Designing a minibinder against a BadM/Rrf2 family transcriptional regulator

The target is a BadM/Rrf2 family transcriptional regulator: MQLTRFAELGLRVLMYLTESGREQPVTIQEIARQFDVPHNHLVKVVHKLGKLGWVHTLRGRHGGLRLALPAGHMPIGDIVRGMEGDAPLVNCEQPHCTLAGRCLLEGVLNQAVEQFYQSLNHSTLADVCQRGTAQAIAWMHQDYLSQRQDTPPDTTPQP

The starting minibinder is: GVLIELMRLFLLSQAAPTEEEARKYRRQRNELLFTADYDEADQRRAMKYERKIMNNDSFTDRQRLAAFLKFQAEHGGENATIEDFYKFFLTQ

Structure prediction before any mutation:
């Protein structure tokens, strides 16, 4: 069983946003560059994350993308469920299932899906962004900032 | 070591002649960042020296890569660190 690319990218976006050392907000363009994904795909992912309440998008010179909640208050199962949607594993009504209304299999599968998401909710976004993973994320941010995109050489304060 | 390979991939991405090649090296670097097994303190030191190298405005991206390749040819043993490269870089 695999997550959709849409849900996986959503998790990667949220993980990237856990870095606390940024003075400037993170832009969609930055994330698209750092994960090597098409900008238009990322816009759709970010829009869904915003609709679900996981990120804020702000316009203006101080605008950008930020987590809407502390990472420790973002259960992985709730994130994945929102990104994957509520479609059942089986559709007993399409095509027409002669067992519809009596099918215990649908109930067993739906319960397993619920248990899957409940198991994922034992971990938060903060839990998966610790130790070496947190340092790798911080390094990705440093790489972006080191590329001198529009930062003048003389903007660094001197004593 | 892994940290030296991370530096090589970063410098290759910065000096790449096309965006397509730069993206290839960034992808390889990011894969290594998340799969490599190294100490967090060593990561933090490597990040520090990488930042110092990249903030030196006296060098272009090609010059940084050239300095790194010269460092590897002249001083690149199994125990070479990014700190060793930083010290070499300051002599260039």
């Amino acid at each position: 069983m695999q997550l959709t690319r849409f849900a996986e990218l959503g998790l990667r976006v949220l993980m990237y946003l856990t870095e606390s050392g940024r003075e400037q907000p993170v832009t969609i363009q930055e994330i698209a560059r750092q994960f090597d994904v098409p900008h238009n795909h990322l816009v759709k992912v970010v829009h869904k994350l915003g609709k679900l309440g996981w990120v804020h998008t702000l316009r203006g010179r101080h605008g950008g993308l930020r987590l809407a909640l502390p990472a420790g208050h973002m259960p992985i199962g709730d994130i994945v469920r929102g990104m994957e949607g509520d479609a059942p594993l089986v559709n007993c009504e399409q095509p027409h299932c002669t067992l519809a209304g009596r099918c215990l299999l649908e109930g067993v599968l739906n319960q397993a899906v619920e248990q899957f998401y409940q198991s994922l909710n034992h971990s938060t976004l903060a839990d998966v962004c610790q130790r070496g993973t947190a340092q790798a994320i911080a390094w990705m941010h440093q790489d972006y900032l080191s590329q001198r995109q529009d930062t003048p050489p003389d903007t660094t304060p001197q004593p | 070591g892994v940290l030296i390979e991370l530096m090589r991939l970063f410098l290759l991405s910065q000096a790449a002649p096309t965006e397509e090649e730069a993206r290839k090296y960034r992808r390889q670097r990011n894969e290594l960042l998340f799969t490599a097994d190294y100490d967090e303190a060593d990561q933090r030191r490597a990040m520090k020296y990488e930042r110092k190298i990249m903030n030196n405005d006296s060098f272009t991206d090609r010059q940084r890569l050239a300095a790194f390749l010269k460092f590897q040819a002249e001083h690149g043993g199994e125990n070479a660190t990014i700190e060793d490269f930083y010290k070499f870089f300051l002599t260039q």

All structures and binding effects described here are computed predictions, not measurements.

The first variant, D61N, ranks higher than the starting design. Asp61, in the binder's fourth helix, has no stable contact, whereas Asn61 rests against target Asp150 and forms a backbone hydrogen bond with it. Removing a negative charge plausibly eases the approach to that acidic residue. This variant becomes the template, the running best on which later mutations are made and judged.

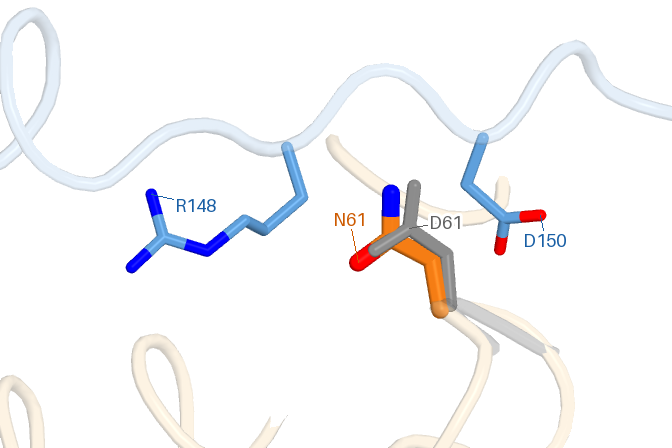
D61N near target Arg148 and Asp150, with the old binder laid onto the new pose, the old side chain gray, the new one orange and target residues blue. Only one of the repeated predictions is pictured each time, with dashes for its possible hydrogen bonds; the description keeps to bonds found in a majority of the models.

R23L ranks far lower than the template. Arg23, in the binder's second helix, lies against target Asp36 and forms a salt bridge with it. Leucine cannot pair with that charge, which may be why the variant has no reliable placement on the target. The template keeps Arg23.

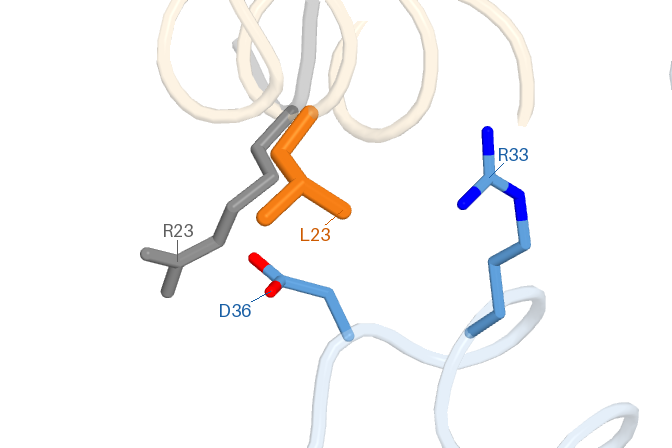
R23L beside target Arg33 and Asp36.

Predicted affinity is lower for M47L+E50S, so neither mutation is kept. In the binder's third helix, Leu47 still touches target Ala138, Trp139 and Gln142 but loses the backbone hydrogen bond to Gln142. Ser50 still touches Trp139 but lacks the glutamate's hydrogen bonds to Trp139 and Gln142, perhaps because it is too short. Either mutation could be responsible.

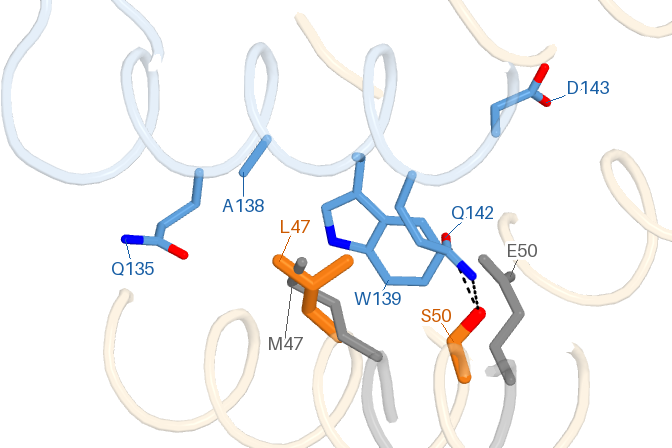
M47L+E50S with target Ala138, Trp139, Gln142 and Asp143.

M54Q+N55W is far less likely to bind, by the model, and is dropped. In the template's third helix, Met54 packs against target Ser146, and both Met54 and Asn55 hydrogen-bond to target Arg148, the former through a backbone contact. The variant cannot be placed confidently, so it is unclear whether the polar glutamine, the bulky tryptophan or both are at fault.

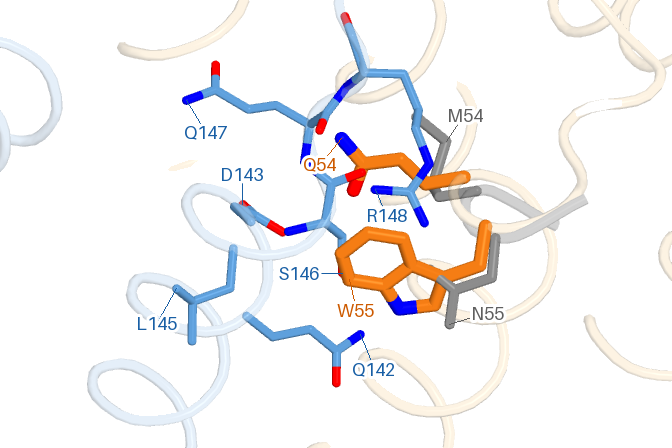
M54Q+N55W laid onto the earlier design's pose, near target Ser146, Gln147 and Arg148.

N55Q+N61W is predicted to bind more weakly. Binder Gln55 loses the asparagine's hydrogen bond to target Arg148, while Trp61 rests on target Ser146 and gives up the contacts with Asp150. The new packing may not repay the lost polar interactions, though the two mutations cannot be separated. Both asparagines stay.

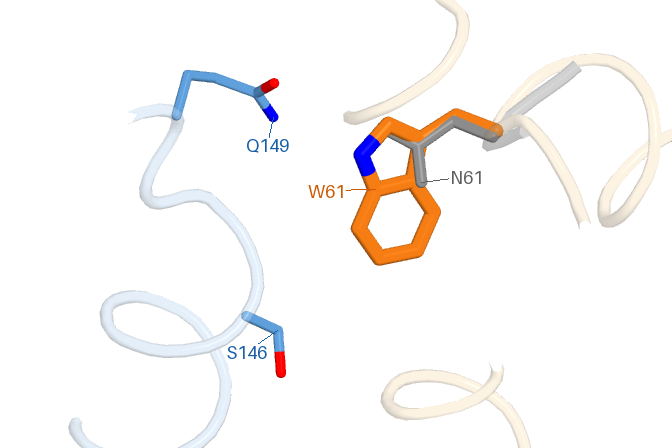
N61W near target Ser146 and Gln149, with the old binder laid onto the new pose.

With Q14E, predicted affinity is much lower. Gln14, in the binder's first helix, leans on target Gln147. Glutamate keeps that contact and adds a hydrogen bond, so the local contacts do not explain the drop. The binder does shift on the target, possibly in response to the added negative charge. Gln14 is retained.

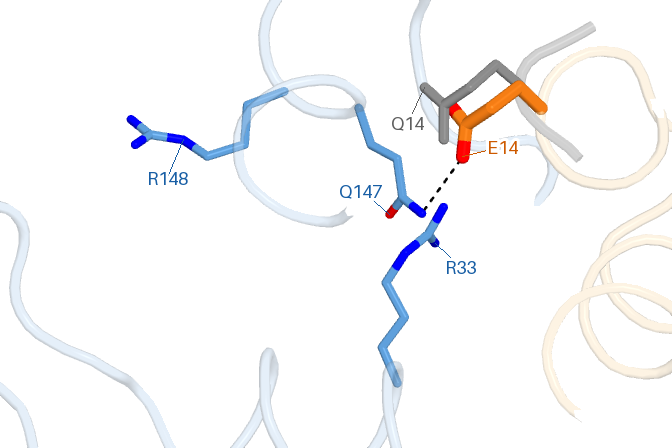
Q14E with target Arg33, Gln147 and Arg148.

Q43S+R44K is predicted to stabilize the complex. In the binder's third helix, Ser43 touches target Gln135 and Trp139 as the glutamine does, and Lys44 reaches Gln135 where Arg44 has no lasting contact. Binder Arg29 and Asn30 also gain packing against target Trp139 and Met140, respectively. A smaller side chain at 43 may let the helices settle closer, but the credit belongs to the pair, and both enter the template.

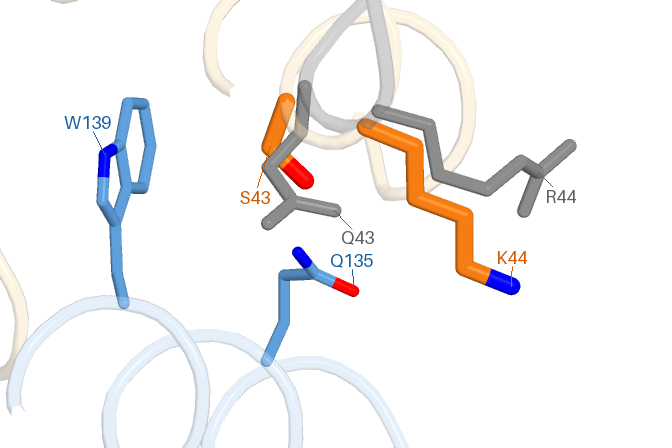
Q43S+R44K beside target Gln135 and Trp139.

L3W ranks about the same as the new template and is not adopted. Leu3, in the binder's first helix, touches target Trp139, but the larger tryptophan finds no steady partner. Binder Leu6 also loses Trp139, while Leu33 and Tyr38 pick up target Ala136 and Gln135, so gains and losses may cancel.

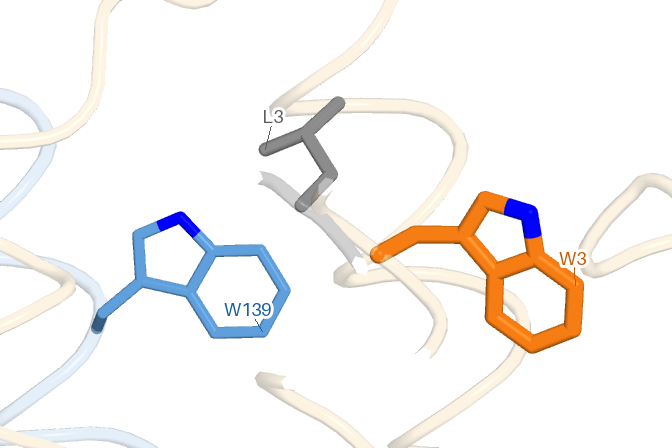
L3W near target Trp139.

F10I is predicted to bind more tightly. Phe10, in the binder's first helix, contacts only target Asp143, whereas Ile10 also meets Trp139. The compact, branched side chain seems a better fit beside that ring. Binder Gln14 and Arg29 gain hydrogen bonds to target Asp143 and Gln34, respectively, which may contribute. Ile10 joins the template.

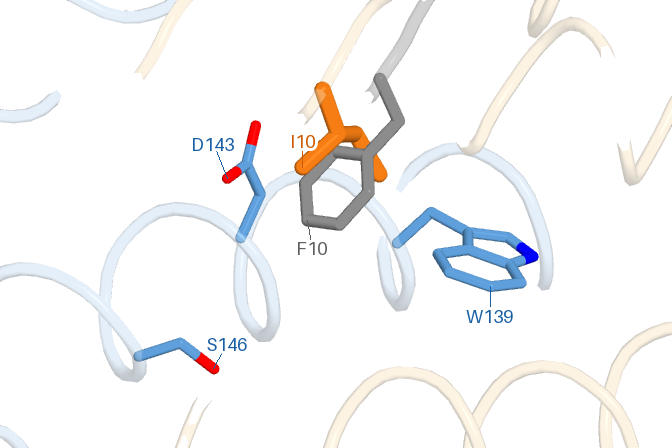
F10I with target Trp139, Asp143 and Ser146.

R29L ranks lower and is set aside. From the binder's second helix, Arg29 links two parts of the target, hydrogen-bonding to Gln34 and forming a salt bridge with Asp143. Leucine merely rests against Asp143, and a nonpolar group is probably a poor substitute beside that carboxylate.

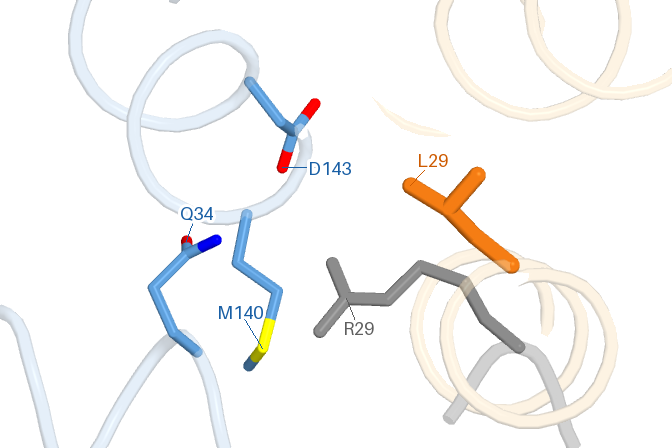
R29L among target Gln34, Met140 and Asp143.

F34Y is predicted to destabilize the complex. Phe34, in the binder's second helix, sits on target Ala136 and Met140. Tyrosine leaves those residues and only grazes target Arg12 and Phe35, suggesting that its hydroxyl is poorly accommodated on the hydrophobic patch. Phe34 stays.

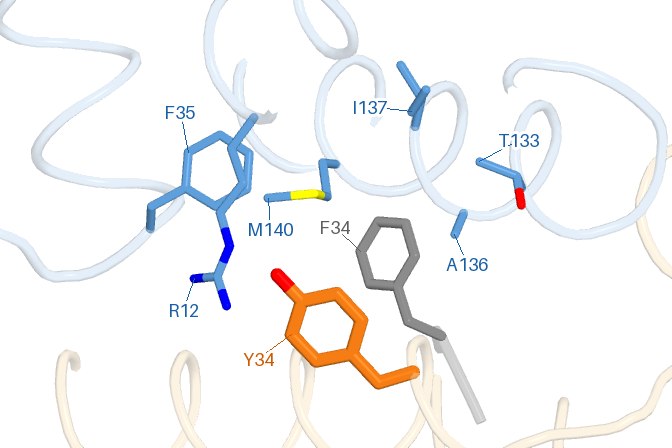
F34Y with target Arg12, Phe35, Ala136 and Met140.

E50Q leaves predicted affinity essentially unchanged. Binder Gln50 preserves the packing against target Trp139 and the hydrogen bond to Gln142, adds one to Ser146, and removes a negative charge near Asp143. The loss of a salt bridge between binder Glu19 and target Arg33 might offset these apparent benefits. The template keeps Glu50.

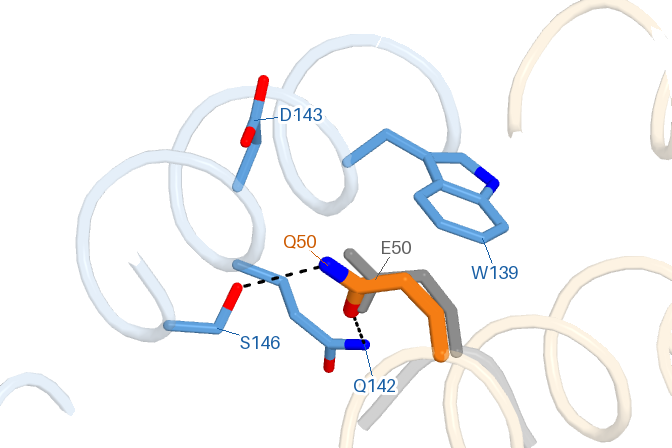
E50Q beside target Trp139, Gln142, Asp143 and Ser146.

L33Y+S43W ranks far lower and is discarded. In the current template, Leu33 packs against target Ala136 and Trp139, and Ser43 hydrogen-bonds to target Gln135 and Trp139. The variant has no dependable bound structure. Crowding around Trp139 is a reasonable guess, though neither large aromatic can be blamed alone.

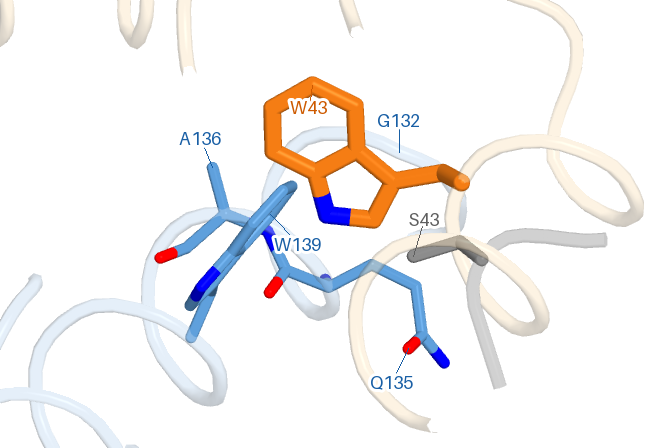
S43W with target Gly132, Gln135, Ala136 and Trp139.

S43T is less likely to bind, by the model. Binder Thr43 touches target Gln135 and Trp139 but lacks the serine's hydrogen bonds, and binder Tyr38 loses its hold on target Gln135 and Ala136. The extra methyl group may turn the hydroxyl away from its partners in a tight space. Ser43 remains.

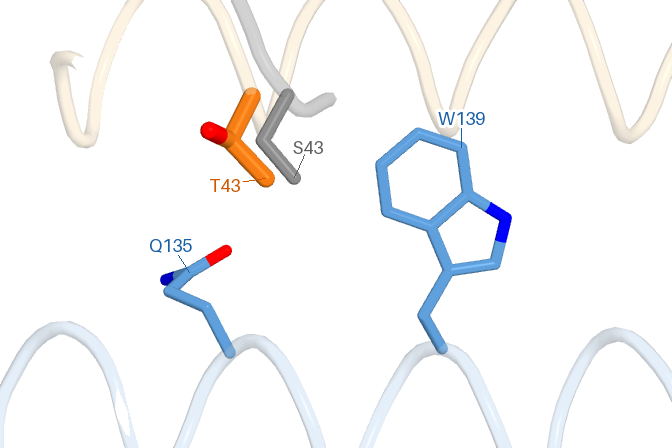
S43T next to target Gln135 and Trp139.

Q14H+D42E ranks level with the template and is not carried forward. Binder His14 reproduces the glutamine's hydrogen bond to target Asp143 and its packing against Gln147, and also touches Ser146. Binder position 42, in the third helix, makes no stable contact with either acidic side chain. Both swaps appear to conserve the original roles.

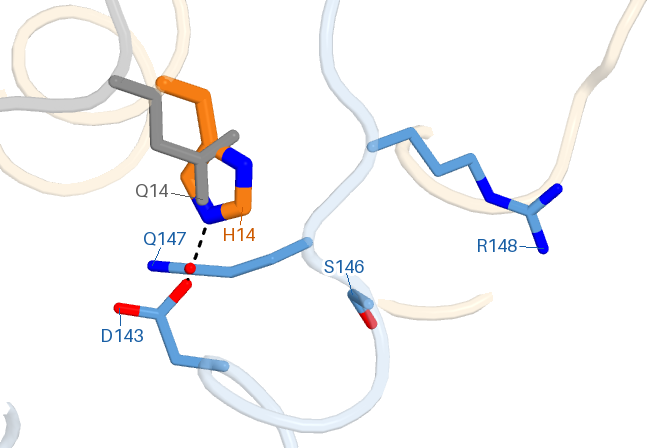
Q14H near target Asp143, Ser146, Gln147 and Arg148.

R29Y is predicted to bind more weakly. Binder Tyr29 lies against target Trp139 and Asp143 and hydrogen-bonds to the Trp139 backbone, but the arginine's bond to Gln34 and salt bridge to Asp143 are gone. As with leucine, packing apparently cannot replace those interactions, and Arg29 stays.

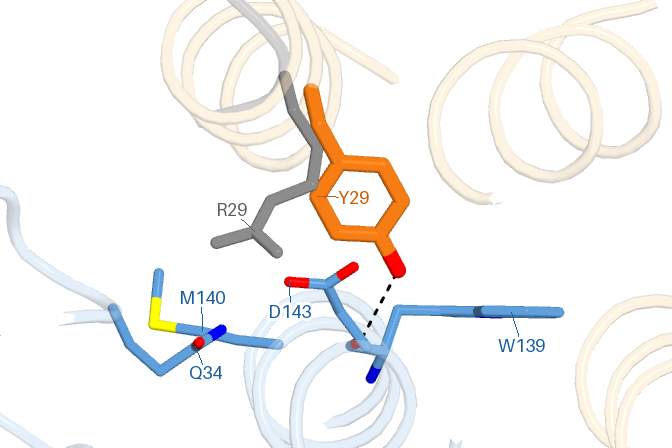
R29Y among target Gln34, Trp139, Met140 and Asp143.

The best design overall carries F10I+Q43S+R44K+D61N, ranks far higher than the start and has a confidently predicted interface: GVLIELMRLILLSQAAPTEEEARKYRRQRNELLFTADYDEADSKRAMKYERKIMNNDSFTNRQRLAAFLKFQAEHGGENATIEDFYKFFLTQ

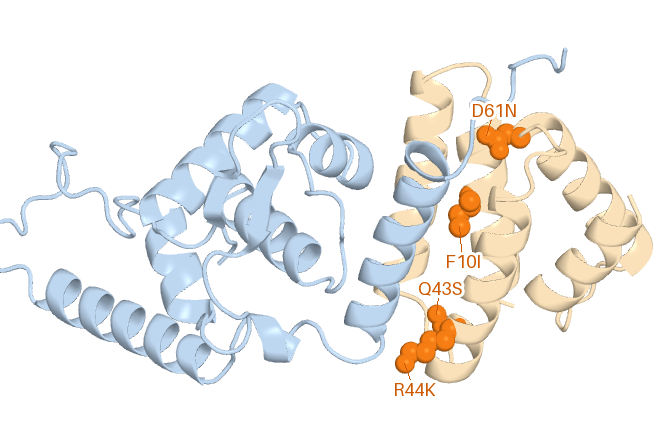
The final complex, with the target pale blue, the binder pale orange and the side chains that differ from the start as orange spheres.

The predictions favor a binder that surrounds target Trp139 with modestly sized nonpolar side chains, here Leu6, Ile10, Leu33, Ala46 and Met47, while binder Phe34 covers target Ala136 and Met140. Beside target Gln135, they favor a small hydrogen-bonding serine at binder position 43, together with Lys44. Binder Glu50 and Arg51 supply hydrogen bonds to target Gln142, and glutamine serves about equally well at 50.

They also favor arginine opposite the target's acidic residues: binder Arg23 and Arg27 at Asp36, and Arg29 at Asp143. Binder position 14 appears to suit a neutral hydrogen-bond donor. Asparagine is preferred to aspartate at 61, although its contact with target Asp150 does not persist in the final interface.

By the model, the changes to avoid are removing the charge of binder Arg23 or Arg29, placing an acid at 14, adding a hydroxyl to Phe34 and enlarging Ser43. Paired mutations that sacrifice the hydrogen bonds of binder positions 47 and 50, or that replace Asn55, are also disfavored.